Side-chain swaps in a nanobody against a Dabb family protein

The nanobody covers a mostly helical surface of a Dabb family protein from Coprobacillaceae, where nonpolar side chains lie between acidic residues and lysines. None of these nanobodies was made or assayed, and all structures and binding effects are computed.

Target sequence: MIKHMVMWNLQEGKTVEDAKMVKSKLEGLKNEIDFLKEIHVYLNYLTSSDRQIVLECLFETEDDLKAYQVHPKHVAVSNFVKSVTNDRVCIDYQM

Starting nanobody: QVQLQESGGGLVQAGGSLRLSCAASGRTSSIKFMGWFRQAPGKEREFVAAVLITSGRTYNADSVKGRFTISRDNAKNTVSLQMNSLKPEDTAVYYCAAVEYDESRGEFVLYWGQGTQVTVSS

Structure prediction before any mutation:
């Protein structure tokens, strides 16, 4: 099993409504991509955080993660995310 | 730039078969994903089948499993979709899709073909 985690900040001038849209669009991929086993987006909650948005995805295999990253539906959502976020960091676990 | 050209659509009776083909041209060496989506009138494009170029692994939507087979030709620039046991609900415009990694931008770029009509009559 592969865990894919990504974190971002909102760009200056963006609002909580933009973050909610990021959450809605990313989580909607669950209905579009059969091999995406789990997807959850959490918005910033604590003052100790260096990031405001976290994505958590679960895949069976590393090939599935690669296919997700290049999937046309994900590419479209990723372009929106890039338009409202910055400071992206990512870590992938092999479980 | 990548250019995609579909062929092989047409009219077929239920239970019949068709084979779609998609040829990629232009900057094809950086393509990571090729596949098929379809769109019925008034609906969004939905995934049908794809091949991950680096591994050769294929993916099929549940609605077409056991009936459709995607394959990549020897030249690696063409994918084909063999569609067997066709049903009226398979009627749609079928679009070829490709995703490349553009190293100069550090981004994935999505390309669509023009689409080919598949009509399955009862």
């Amino acid at each position: 099993m592969i865990k894919h985690m990504v974190m971002w900040n909102l760009q200056e001038g963006k609002t909580v409504e933009d973050a909610k849209m990021v959450k809605s669009k990313l989580e909607g991929l669950k209905n579009e991509i059969d091999f995406l086993k789990e997807i959850h987006v959490y918005l910033n909650y604590l003052t100790s955080s260096d990031r405001q948005i976290v994505l958590e995805c679960l895949f069976e295999t590393e090939d599935d993660l690669k296919a997700y990253q290049v999937h046309p539906k994900h590419v479209a959502v990723s372009n929106f995310v890039k338009s409202v976020t910055n400071d992206r960091v990512c870590i992938d676990y092999q479980m | 730039q990548v250019q995609l050209q579909e062929s092989g659509g047409g009219l077929v009776q239920a239970g019949g078969s068709l084979r779609l083909s998609c040829a990629a041209s232009g900057r094809t060496s950086s393509i990571k994903f090729m596949g098929w989506f379809r769109q019925a009138p008034g609906k969004e494009r939905e995934f049908v089948a794809a091949v991950l170029i680096t591994s050769g692994r294929t993916y099929n939507a549940d609605s077409v499993k056991g009936r459709f087979t995607i394959s990549r030709d020897n030249a690696k620039n063409t994918v084909s979709l063999q569609m067997n046991s066709l049903k009226p609900e398979d009627t749609a415009v079928y679009y070829c899709a490709a995703v490349e990694y553009d190293e100069s931008r550090g981004e994935f770029v999505l390309y669509w073909g023009q689409g080919t009509q598949v009509t399955v009559s009862s």

Numbering is sequential along each chain, rather than by an antibody scheme. Swapped residues belong to the nanobody, and their contact partners to the target. Each variant is built on and compared with the incumbent, the best design so far.

S55A/F108I/L110Y changes a CDR2 serine that grazes target D63 and two CDR3 residues resting on V70 and P72, respectively. The variant ranks worse. It cannot be placed reliably on the target, and no single swap can be blamed.

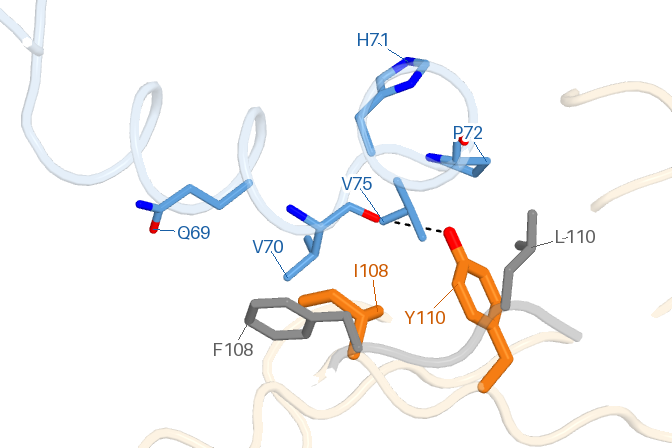
F108I and L110Y near target V70, P72 and V75, with old side chains gray, new ones orange and target residues blue. Each close-up shows one of several predicted models, with close polar atoms joined by dashes; the text follows the consensus of the predictions, so the two can differ.

L52N replaces a CDR2 leucine lying against D63 and K66. The predicted effect is negative. No dependable binding geometry emerges, suggesting that a polar amide substitutes poorly for this nonpolar contact.

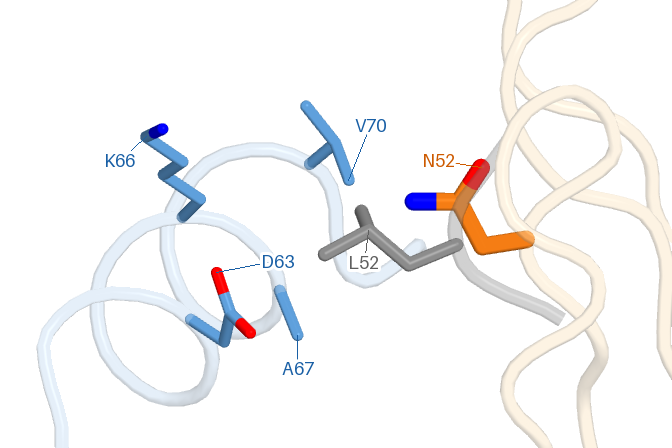
L52N with target D63, K66, A67 and V70.

L52I exchanges the same leucine for its isomer. The calculation favors it, and it becomes the incumbent. I52 meets A67 instead of D63 and K66, plausibly a better partner for a hydrocarbon side chain. Elsewhere, nanobody F108 gains V75 while W112 loses P72.

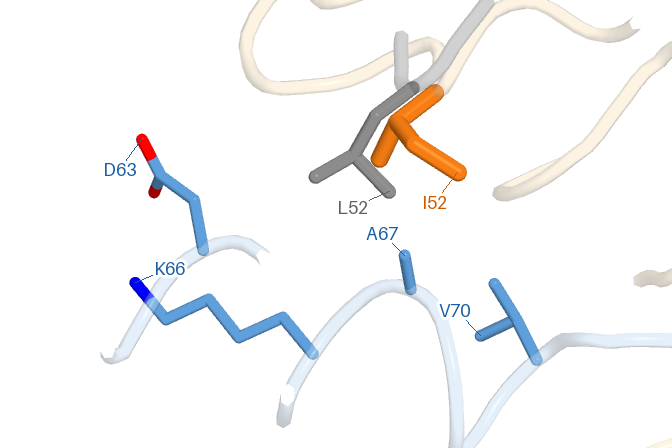
L52I beside target D63, K66, A67 and V70.

F33N/V99M alters the CDR1 phenylalanine covering V70, H71 and P72 and the CDR3 valine touching V70, P72 and V75. The pair is predicted to be severely damaging. Its placement is uncertain, and either lost ring contacts or crowding by methionine could be responsible.

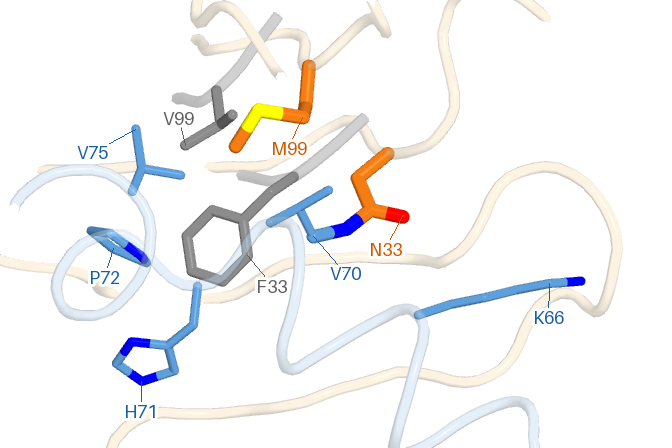
F33N and V99M around target V70, H71, P72 and V75.

F33V/Y59V/V99I changes those two positions along with CDR2 Y59, which contacts F35 and A67 and hydrogen-bonds to D64. This combination is disfavored, with no well-defined complex. All three new residues are nonpolar, so hydrophobicity alone appears insufficient.

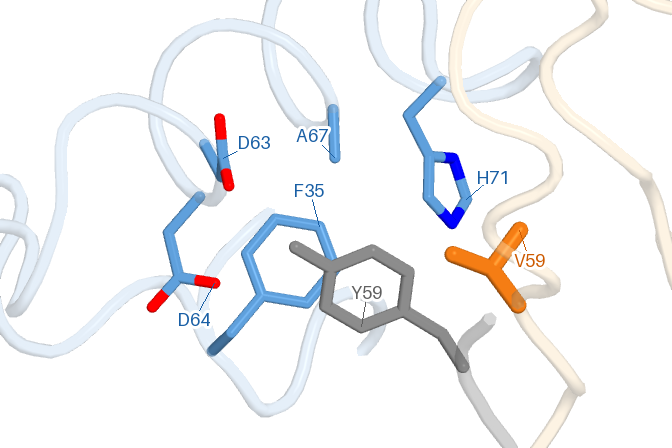
Y59V near target F35, D64 and A67.

V99K/F108Y modifies two residues that both touch V70 and V75, with V99 also reaching P72. It ranks far worse, and the model finds no convincing arrangement. A charge amid nonpolar residues is a plausible cause, although the lysine is not tested alone.

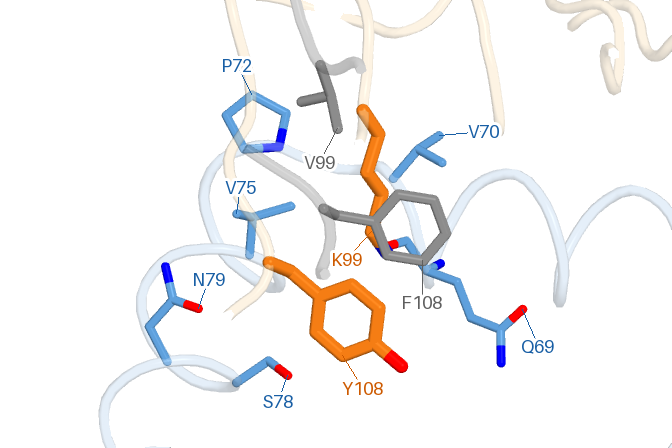
V99K and F108Y with target V70, P72 and V75.

F33L removes the ring spanning V70, H71 and P72. The swap is predicted to be tolerated, and the incumbent stays. Leucine keeps V70 and P72 while nanobody framework F47 picks up H71, which may compensate.

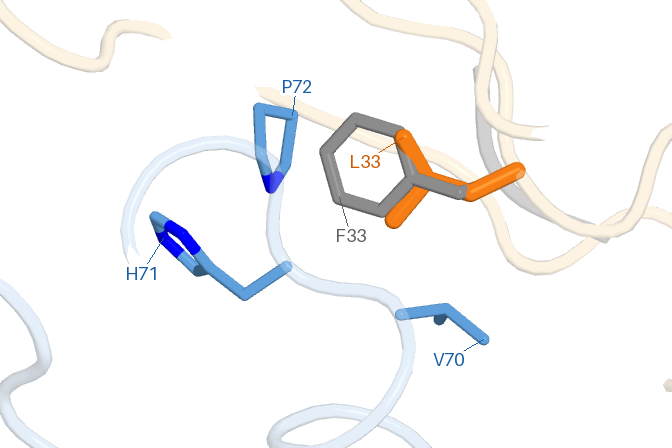
F33L against target V70, H71 and P72.

R57H replaces the CDR2 arginine that forms a salt bridge with D64. The ranking is essentially unchanged, so the swap is not kept. Histidine lies against D63 instead, suggesting that the salt bridge is replaceable here.

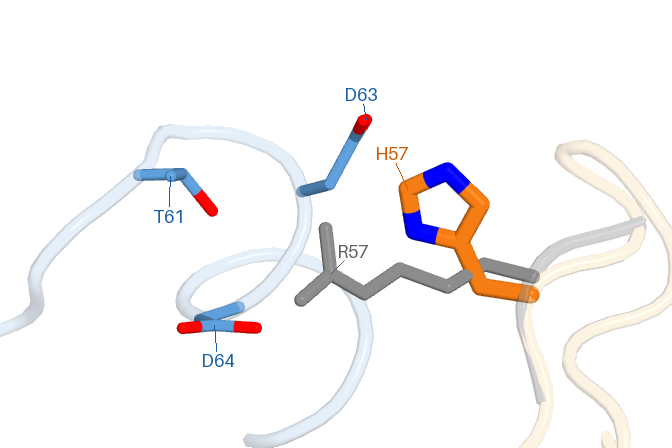
R57H beside target T61, D63 and D64.

E107V affects a CDR3 glutamate in marginal contact with N79 and K82. Its predicted effect is neutral, and it is set aside. Valine touches K82, as does the backbone of nanobody G106 through a hydrogen bond, but these peripheral contacts apparently add little.

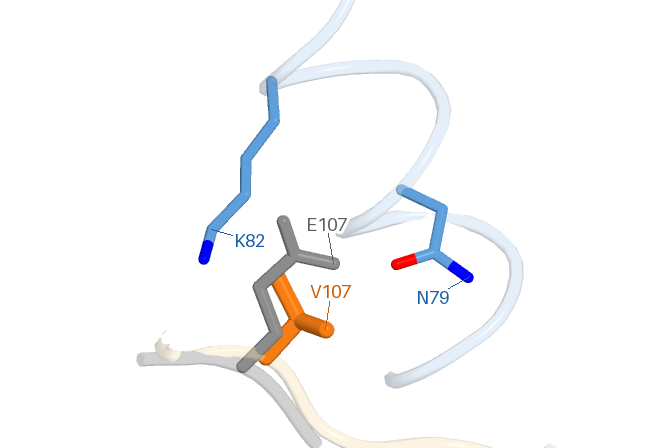
E107V near target N79 and K82.

L110V shortens the leucine resting on P72. It is computed to be strongly favorable and becomes the incumbent. Valine contacts both P72 and V75. In the framework, F47 gains H71, W112 regains P72, and D62 forms a backbone hydrogen bond with target D34. The smaller side chain may let the whole nanobody seat more closely.

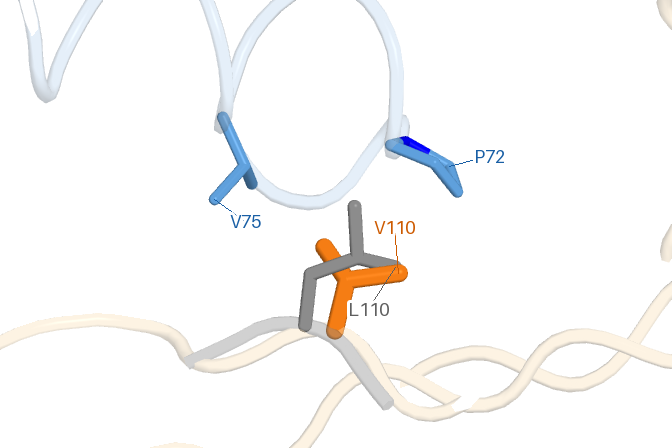
L110V with target P72 and V75.

K32F/F33W/G106L enlarges K32, which touches V70, F33, which covers V70 through P72, and G106, which skims K82. The predicted effect is strongly negative. No reliable complex is obtained, and the combined bulk may obstruct a close fit.

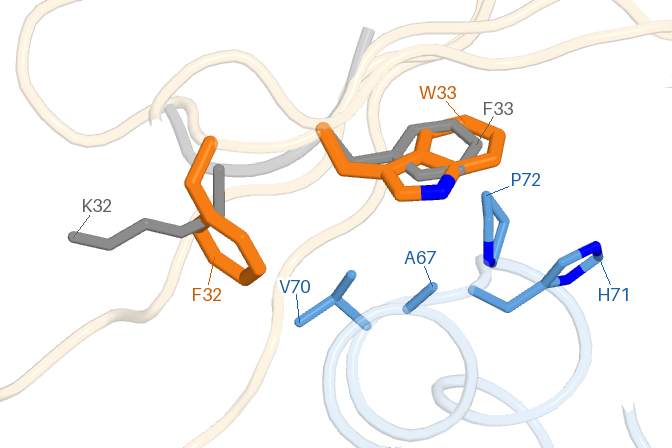
K32F and F33W near target A67, V70, H71 and P72.

F33K/Y59S removes the ring over V70, H71 and P72 and the tyrosine contacting F35, D64 and A67. The calculation strongly disfavors it and leaves its position unresolved. Losing nonpolar contact at both sites is a likely reason.

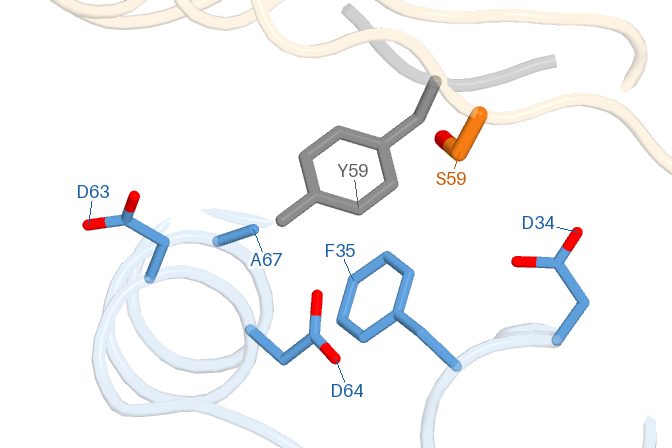
Y59S with target F35, D64 and A67.

I52F/R57M/Y59D changes the CDR2 residues that contact A67, bridge to D64 beside D63, and span F35, D64 and A67, respectively. It ranks worse. F52 reaches F35, A67 and V70, and M57 and D59 both touch F35, but the salt bridge and hydrogen bond to D64 disappear. D59 also approaches the like-charged target D34, and two framework contacts are lost. Poorer electrostatics may outweigh the added packing.

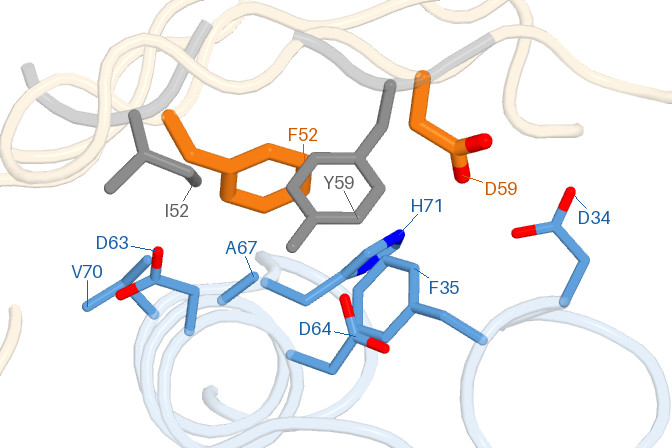
I52F and Y59D among target D34, F35, D64, A67 and V70.

S104A changes a CDR3 serine with no persistent target contact. It is computed to make no appreciable difference and is not retained. Alanine likewise stays clear of the target.

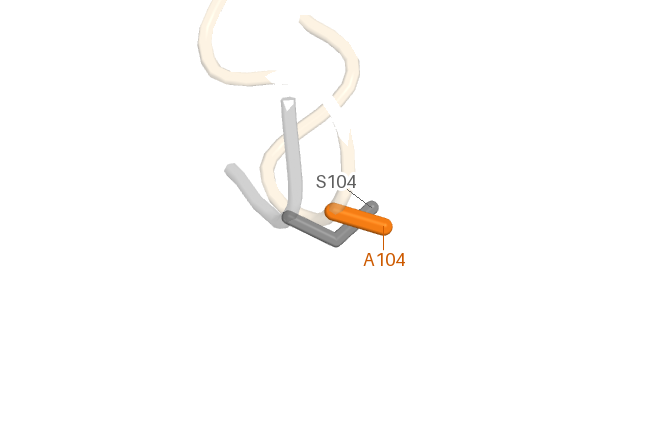
S104A, with no target residue close enough to be drawn.

R57K/V99T/F108Y alters the arginine at D63 and D64, the valine now touching only P72, and the phenylalanine on V70 and V75. The set is predicted to be advantageous, and all three swaps are carried forward. K57 preserves the D64 salt bridge and Y108 keeps both valines. T99 contacts V70 and hydrogen-bonds to its backbone, adding a polar interaction with a valine-like shape. That bond may explain the gain, but its contribution is not isolated.

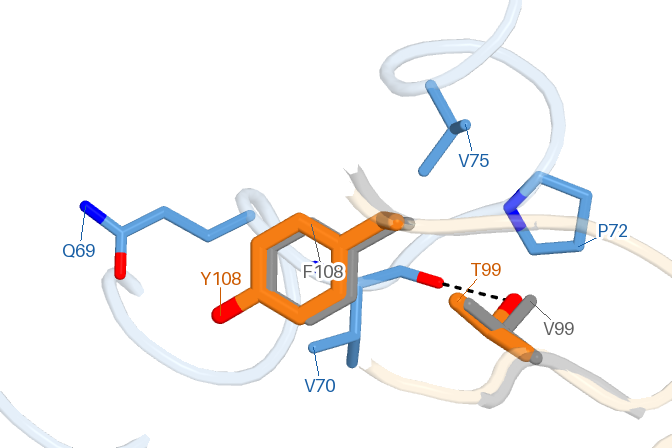
V99T and F108Y near target V70, P72 and V75.

Y108N replaces the tyrosine lying across V70 and V75. The swap is computed to be unfavorable. Asparagine retains only V75, probably because it is too small to cover both.

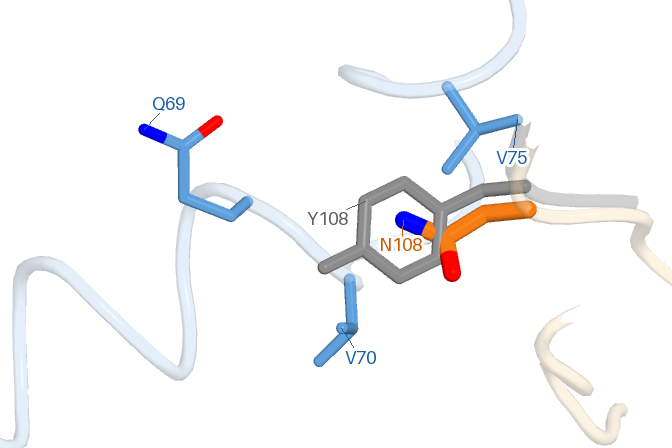
Y108N with target Q69, V70 and V75.

Y59S, now alone, removes the side chain that touches F35 and A67 and hydrogen-bonds to D64. It ranks far worse, with no trustworthy placement. Serine keeps a hydroxyl but lacks the ring and its reach, which suggests that Y59 anchors this side of the interface.

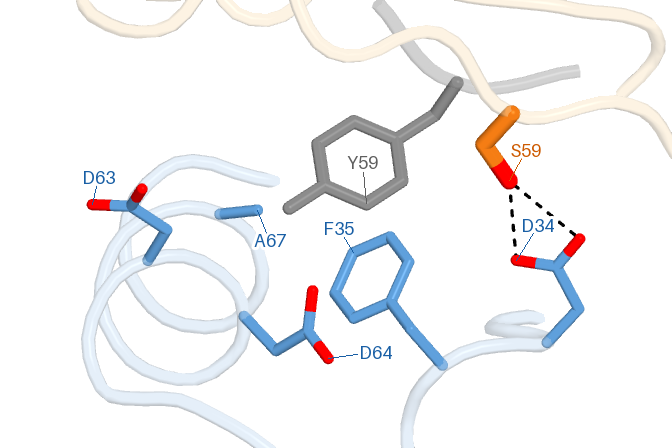
Y59S beside target F35, D64 and A67.

K32E/Y101W reverses the charge of the lysine touching V70 and enlarges a CDR3 tyrosine with no stable contact. The predicted effect is positive, and the pair joins the incumbent. Nanobody E32 forms a salt bridge with K66, and Y108 gains a hydrogen bond to the same lysine. W101 still has no steady partner, so charge pairing is the likelier explanation, though neither swap is tested separately.

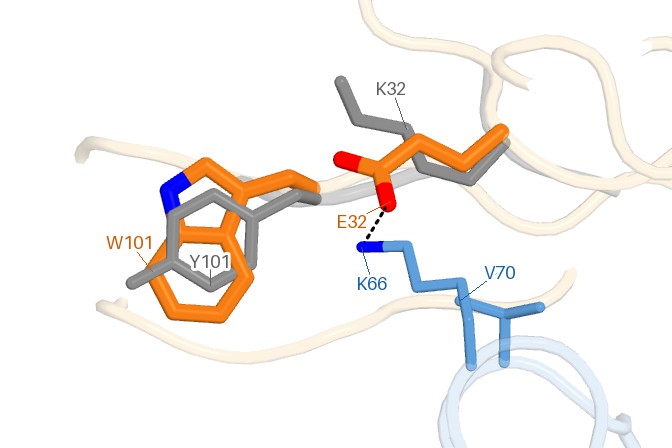
K32E and Y101W with target K66 and V70.

K57S/V110L changes the lysine that touches D63 and bridges to D64, and the valine on P72 and V75. The calculation strongly disfavors it. S57 hydrogen-bonds to D63 but loses the salt bridge, L110 loses V75, and nanobody Y59 no longer packs against D64. The earlier single swaps point toward the restored leucine, although serine may contribute.

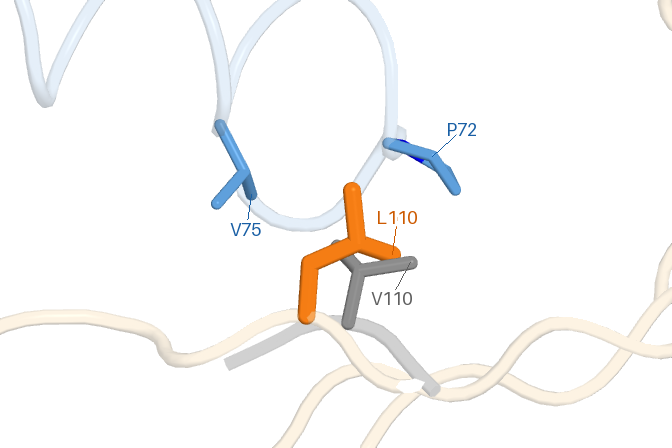
V110L near target P72 and V75.

The best design carries K32E/L52I/R57K/V99T/Y101W/F108Y/L110V. It ranks far better than the start, and its interface is predicted with confidence.

Final nanobody: QVQLQESGGGLVQAGGSLRLSCAASGRTSSIEFMGWFRQAPGKEREFVAAVIITSGKTYNADSVKGRFTISRDNAKNTVSLQMNSLKPEDTAVYYCAATEWDESRGEYVVYWGQGTQVTVSS

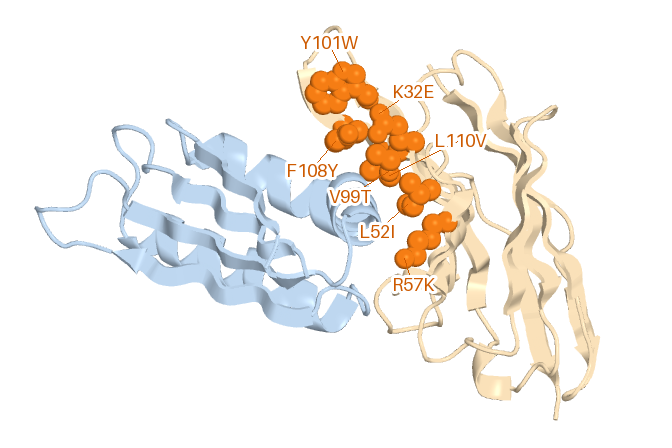
The final complex, with the target pale blue, the nanobody pale orange and side chains that differ from the start as orange spheres.

The predictions favor closely fitted, largely nonpolar coverage of target V70, H71, P72 and V75. On the nanobody, this means a small valine at 110, an aromatic ring at 108, and phenylalanine or leucine at 33, supported by framework F37, F47 and W112. Toward target F35, D64 and A67, they favor isoleucine at 52 and tyrosine at 59, whose ring and hydroxyl both make contacts.

Polar partners complete the modelled interface: nanobody E32 for target K66, K57 for D64, and T99 for the V70 backbone, each introduced alongside other swaps. The swaps tried at 104 and 107 offer no predicted gain. The calculations argue against small polar residues at 52, 59 and 108 and against leucine at 110. With less certainty, they also discourage lysine at 33 or 99, added bulk at 32, 33 and 106 together, and an acidic residue at 59 near target D34.